# Interface mutations in a minibinder against a DUF3861 protein

The binder covers a mostly helical surface on a DUF3861 domain-containing protein from Alphaproteobacteria. Hydrophobic side chains and glycines make up much of this surface, alongside charged residues and a short polar loop. The binder has 78 residues and makes most of its contacts through its second helix.

Target sequence: MPYRYRVSLEETDNGDTEKRRLVFDTVNHDDIFSVIDRIAAKSVLPADETAEFAVGLKLFGEIMLRHRGDPLFQELLGQVGAFIRKLKALEDRSPADAEA

Starting binder: SEELSEGEREERRERRKREMVREFDRVYRESKERYRRENPGMSEKKVEEKADDVVYFLAWNYTGDVAEEAYEEVKRLN

Folding the sequences together gives this model.
Amino acid sequence: MPYRYRVSLEETDNGDTEKRRLVFDTVNHDDIFSVIDRIAAKSVLPADETAEFAVGLKLFGEIMLRHRGDPLFQELLGQVGAFIRKLKALEDRSPADAEA
Amino acid sequence: SEELSEGEREERRERRKREMVREFDRVYRESKERYRRENPGMSEKKVEEKADDVVYFLAWNYTGDVAEEAYEEVKRLN
Repeated sequence: MPYRYRVSLEETDNGDTEKRRLVFDTVNHDDIFSVIDRIAAKSVLPADETAEFAVGLKLFGEIMLRHRGDPLFQELLGQVGAFIRKLKALEDRSPADAEA
Repeated sequence: SEELSEGEREERRERRKREMVREFDRVYRESKERYRRENPGMSEKKVEEKADDVVYFLAWNYTGDVAEEAYEEVKRLN
């Protein structure tokens, strides 16, 4: 059962100019909030970058897989899969001891 | 609770898994064909490894243990 999200991208610069806003609805096969939590637990990124990374990965990943027949994305699919395999393997380790 | 019985929940789960196995197997076969076509000198073992990476990505995109189980079943079948 798919998860439905509303994404809002808002300019936050501190100028006096009008700030642009983009809002769109998206569907994802995964609970993105759970993905954020799992990546946060690894402590491999600063806390404020974890959500950015996880949301970016899931939104881009959904589009790539939706269009997996398109030559534009085809070579990248396997490379992303290999990357995700490495990322998931880190979650199964003891991140606190990574430098040891 | 007056929700689905345990048998009904298990049947829904199994149906979902079968659907995923079909989709993942199709993607695996399509990916192997693409790698062979685009890389004529690539060994069959390498073709299988790369197609496996594509299906791993697809399985990861789905929520929960059902997708992981489906992925493992496709590996057993191939």

All structures and binding changes described here are computed predictions, not measurements. Each variant is built on and compared with the working design, the best sequence up to that point. Residues belong to the binder unless marked as the target's.

## V27E/Y35K/D53P

In helix 1, Val27 rests against target Arg68 and Tyr35 grazes the target. Asp53, in helix 2, lies over target Gly78 and Ala82 and pairs with target Arg85. Mutating all three is predicted to destabilize the complex greatly. No reliable binding mode emerges, possibly because proline distorts helix 2.

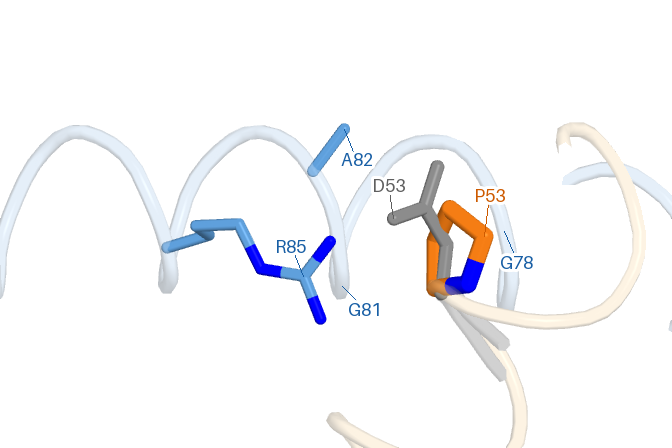
D53P near target Gly78, Gly81, Ala82 and Arg85, with the old side chain gray, the new one orange and target residues blue. Only one of the repeated predictions is pictured each time, with dashes for its possible hydrogen bonds; some don't hold up in repeat predictions, and the text doesn't count them.

## D52K/D53R/L58Q

Asp52 and Asp53 both form salt bridges with target Arg85, while Leu58 touches target Leu65. The prediction is a large destabilization, with the binder's placement uncertain. Two positive charges facing arginine could be responsible, although the leucine is lost at the same time.

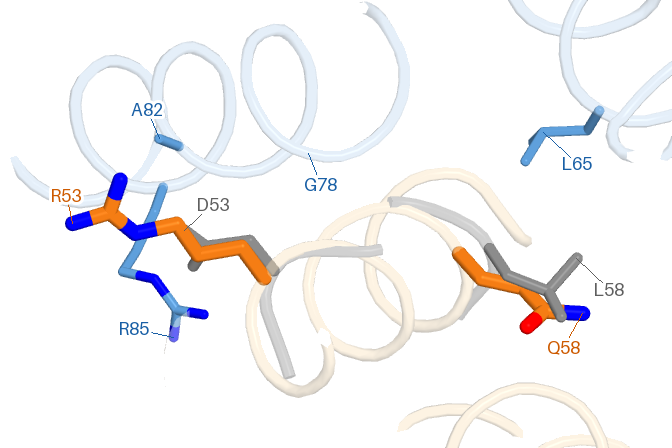
D53R and L58Q, laid onto the earlier pose, with target Leu65, Gly78, Ala82 and Arg85.

## R26M/Y35F/F57Y

Arg26 sits near the like-charged target Arg68, and Tyr35 is peripheral. Phe57 nestles among target Gly61, Met64, Leu65, Leu77, Val80, Gly81 and Ile84. This variant is predicted to destabilize the complex severely, leaving no dependable structure from which to assign a cause.

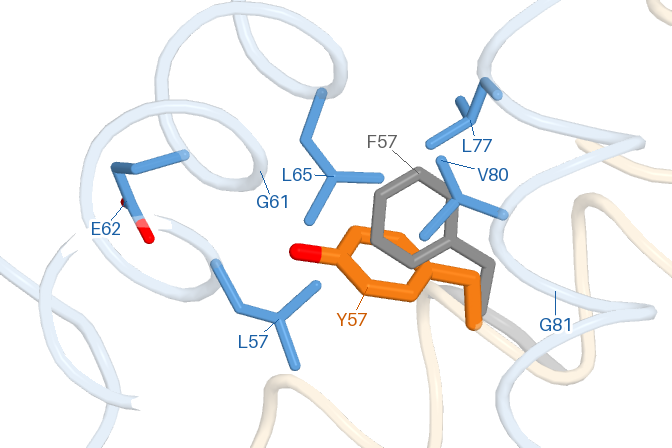
F57Y among target Gly61, Leu65, Leu77 and Val80.

## F57Y

Here the only change is a hydroxyl added to Phe57 in its hydrophobic pocket. That is enough for a large predicted destabilization, again without a clear binding mode. The pocket probably lacks room or a polar partner for the hydroxyl, which could also explain the preceding result.

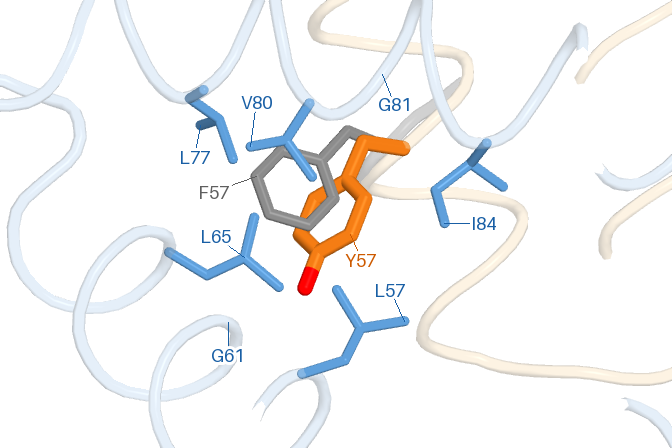
F57Y with target Leu57, Leu77, Val80 and Ile84.

## N61Q

Asn61, in helix 2, hydrogen-bonds to target Glu62 and touches target Leu65. Lengthening it by one methylene is predicted to stabilize the complex greatly. Gln61 keeps both contacts, lies against target Gly61 and hydrogen-bonds to the backbone of target Lys58, suggesting that the extra reach places the amide better.

Nearby, Leu58 shifts from target Leu65 to target Arg68, Tyr62 picks up target Leu65, and Thr63 loses a backbone hydrogen bond to target His29. N61Q joins the working design.

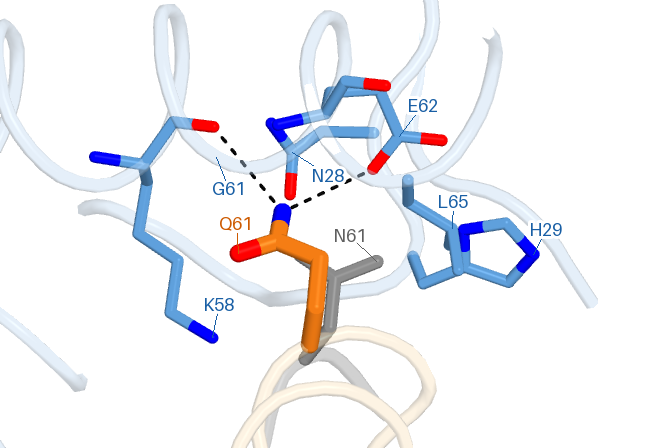
N61Q beside target Lys58, Gly61, Glu62 and Leu65.

## E23L/D53Y/L58Y

Glu23 and Asp53 form salt bridges with target Arg68 and Arg85, respectively, and Leu58 leans on the former arginine. Together, these mutations are predicted to destabilize the complex. Leu23 makes no lasting contact, Tyr53 covers target Gly78, Ala82 and Arg85, and Tyr58 touches target Leu65 and hydrogen-bonds to target Arg68. The new contacts apparently fail to repay two lost salt bridges.

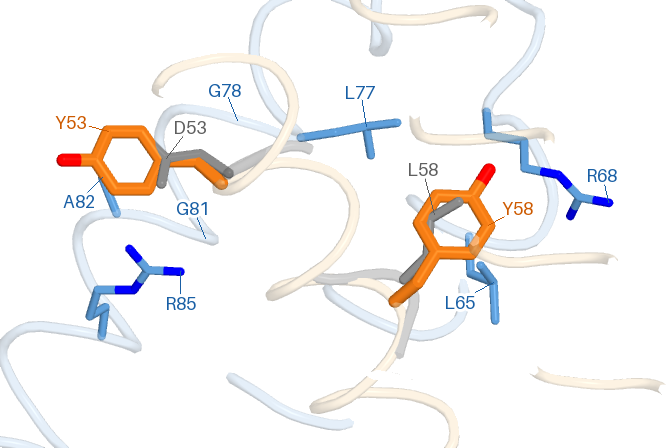
D53Y and L58Y with target Leu65, Arg68, Ala82 and Arg85.

## E3N

Glu3 lies in a loop with no persistent target contact. Predicted stability is essentially unchanged by the mutation. Asn3 likewise stays off the interface and is not carried forward.

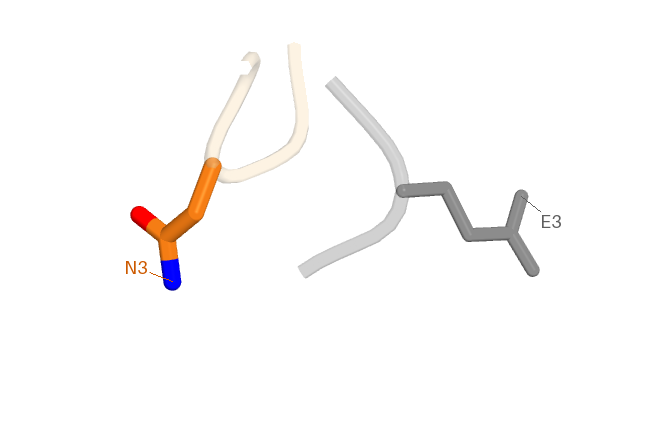
E3N, with the old binder laid onto the new pose and no target residue close enough to draw.

## L58E/T63I/Y71W

Leu58 contacts target Arg68, the loop residue Thr63 meets target His29 and Asp30, and Tyr71 in helix 3 brushes target Arg85. Strong destabilization is predicted for this combination. The binder cannot be placed reliably, so the contacts offer no explanation.

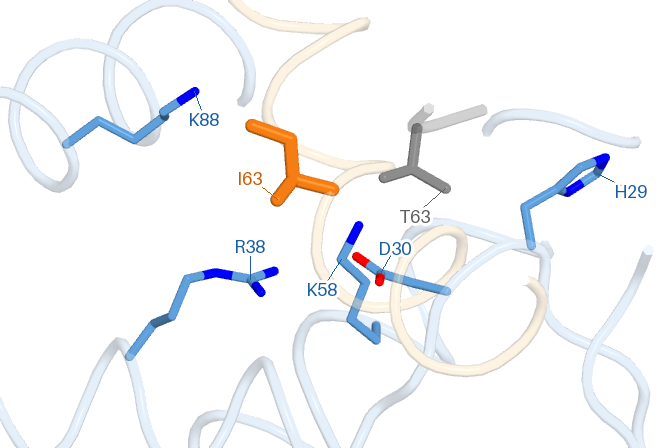
T63I, laid onto the earlier pose, near target His29 and Asp30.

## F57I

Phe57 now sits against target Gly61, Met64, Leu77 and Val80. Isoleucine here is predicted to destabilize the complex sharply, and no trustworthy pose results. Hydrophobicity alone seems insufficient, as a shorter, branched side chain cannot reproduce the flat ring.

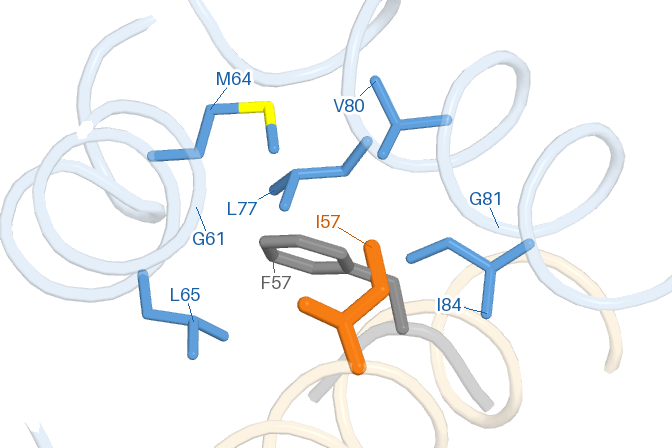
F57I among target Gly61, Met64, Leu77 and Val80.

## Y56D

Tyr56 lies across target Ile84 and Arg85. Its replacement with aspartate brings a large predicted destabilization. Asp56 forms a salt bridge with target Arg85, but Asp52 loses its own, so the variant appears to give up aromatic packing for no net gain in charge pairing.

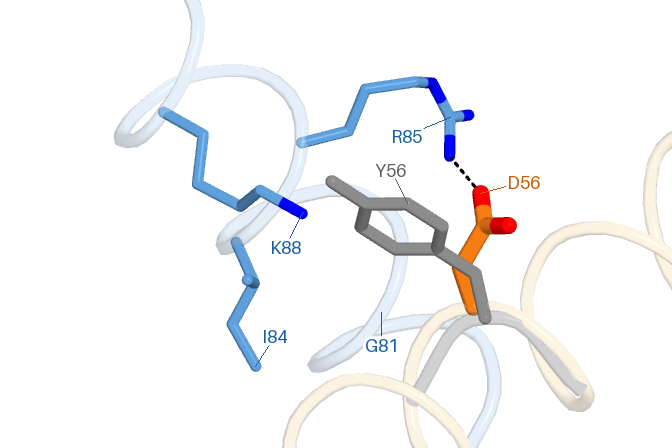
Y56D beside target Ile84 and Arg85.

## L58S

Leu58, resting on target Arg68, becomes a small polar residue. The complex is predicted to be much less stable. Ser58 only skims target Leu65, which suggests that this position needs enough bulk to reach the target.

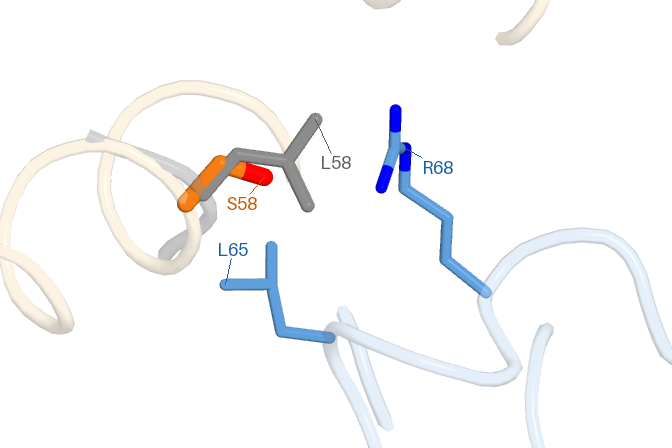
L58S with target Leu65 and Arg68.

## Y62W

At the end of helix 2, Tyr62 spans target His29 and Leu65. Tryptophan is predicted to destabilize the complex. It retains only the histidine contact, perhaps because the larger ring fits poorly between the two.

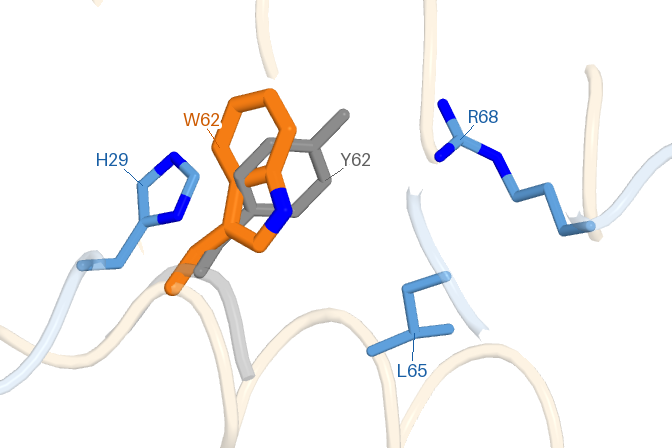
Y62W near target His29, Leu65 and Arg68.

## R34A

Arg34 reaches from helix 1 to target Gln74. Truncating it is predicted to destabilize the complex substantially. Ala34 hardly reaches the glutamine, while Leu58 and Tyr62 lose target Arg68 and Leu65, respectively. Other contacts form, so the long side chain may help set how the binder sits.

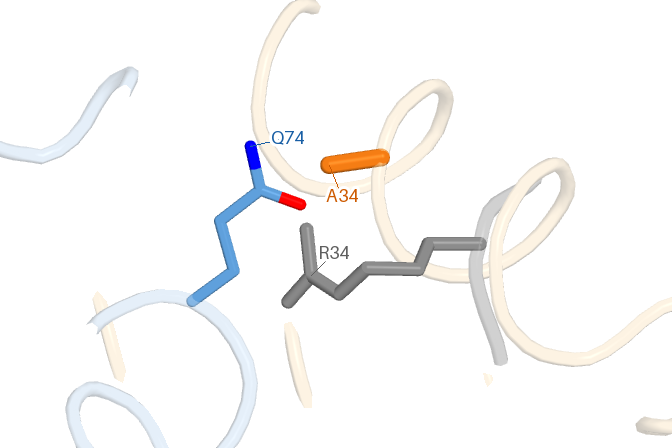
R34A opposite target Gln74.

## E38N

Glu38, also in helix 1, lies near the negative charge of target Glu75. The model predicts that asparagine greatly destabilizes the complex. Asn38 grazes target Gln74, and the same Leu58 and Tyr62 contacts disappear. The local contacts do not explain why removing an apparent repulsion costs so much.

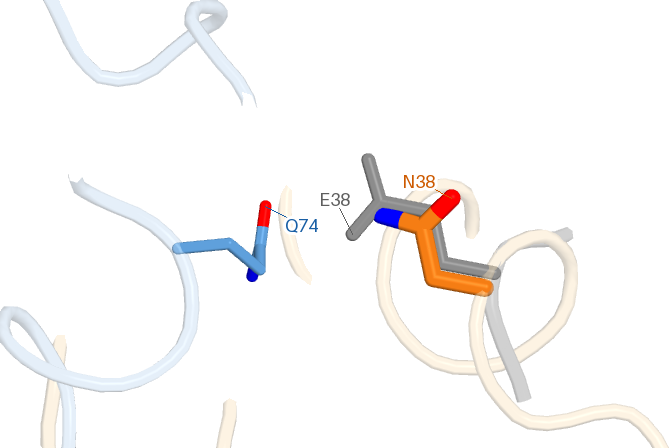
E38N near target Gln74, with the old binder laid onto the new pose.

## Y56F/F57I/Y71W

Tyr56 covers target Ile84 and Arg85, Phe57 fills the pocket, and Tyr71 lightly touches target Arg85. Changing all three is predicted to destabilize the complex heavily, with no well-defined pose. F57I behaves similarly alone and may be sufficient cause.

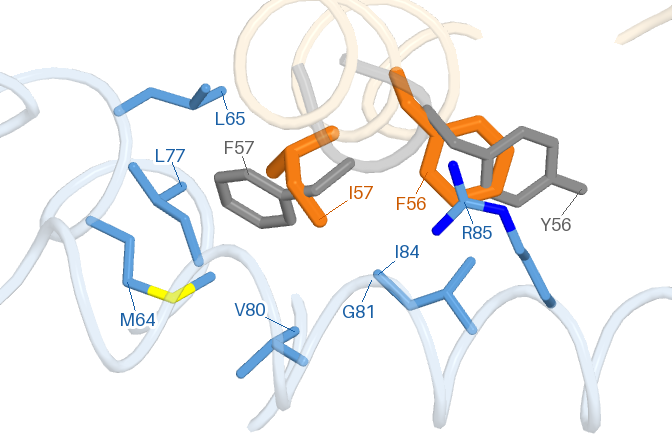
F57I and Y56F with target Met64, Leu77, Ile84 and Arg85.

## Y62R

This mutation exchanges the ring contacting target His29 and Leu65 for a flexible, charged chain. A large predicted destabilization follows. Arg62 keeps only the histidine contact, and Glu23 loses its salt bridge to target Arg68. As with tryptophan, losing the leucine contact probably matters, and the positive charge may add to the cost.

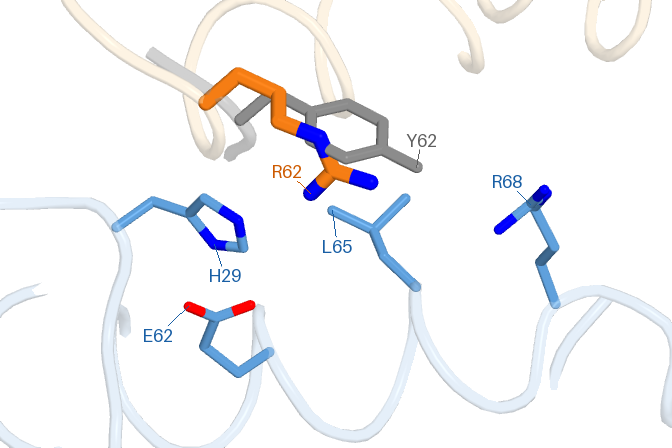
Y62R with target His29, Glu62, Leu65 and Arg68.

## T63G

Thr63 follows helix 2 and touches target His29 and Asp30. Removing its side chain is predicted to stabilize the complex. Gly63 makes only a glancing contact with target Asp30, so added packing is not the explanation; glycine may instead ease the turn out of the helix. The working design takes on T63G.

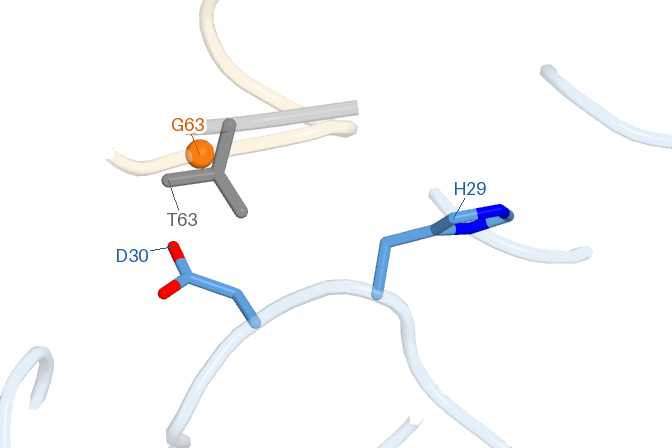
T63G beside target His29 and Asp30.

## F57P

Phe57 still contacts target Gly61, Met64, Leu77 and Val80. Proline in its place is predicted to destabilize the complex greatly. Pro57 reaches only target Leu77 and Gly81, probably leaving much of the pocket empty while straining helix 2.

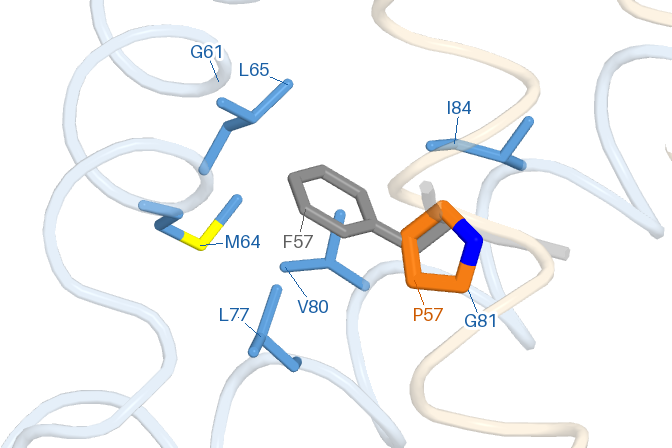
F57P among target Met64, Leu77, Val80 and Gly81.

## M20F/R26E/V27E

In helix 1, Met20 has no stable target contact, Arg26 lies near target Arg68, and Val27 now only brushes that arginine. The variant is predicted to stabilize the complex and becomes the working design. Glu27 forms a salt bridge with target Arg68, while Phe20 and Glu26 make no sustained contacts.

Better charge complementarity is the likely reason, although no mutation is isolated. V27E also appears in the first variant, whose predicted loss may therefore stem from Y35K or D53P, or from the different background.

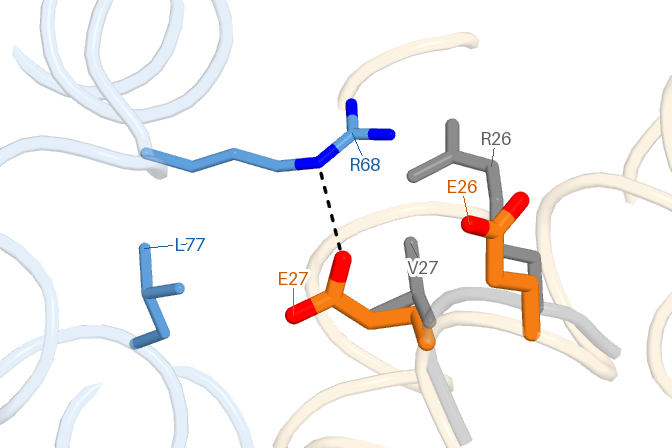
V27E and R26E with target Arg68 and Leu77.

## What the target favors in a binder

The best design carries M20F/R26E/V27E/N61Q/T63G. Its interface is modelled with confidence, and its complex is predicted to be far more stable than the starting one.

Final binder: SEELSEGEREERRERRKREFVREFDEEYRESKERYRRENPGMSEKKVEEKADDVVYFLAWQYGGDVAEEAYEEVKRLN

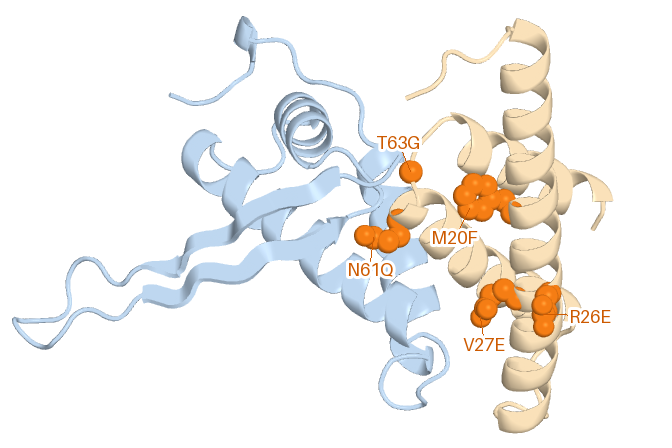
The final complex, with the target pale blue, the binder pale orange and side chains that differ from the start as orange spheres.

The predictions favor a helix that places phenylalanine at position 57 in the target's hydrophobic pocket, flanked by Tyr56, Leu58 and Tyr62. Trp60 also lies against target Leu57, Lys58 and Ile84, though no variant tests it. Glutamine is preferred at 61, where it reaches the target backbone, and glycine at 63.

Around this core, the favored design sets acidic residues opposite two arginines: Glu23 and Glu27 at target Arg68, and Asp52 and Asp53 at target Arg85. Support for these pairs comes only from combined mutations. Single mutations favor keeping Arg34 and Glu38, despite their sparse contacts.

The predictions disfavor tyrosine, isoleucine or proline at 57, small polar residues at 56 or 58, tryptophan or arginine at 62, and combinations that remove or reverse the negative charges facing the target's arginines.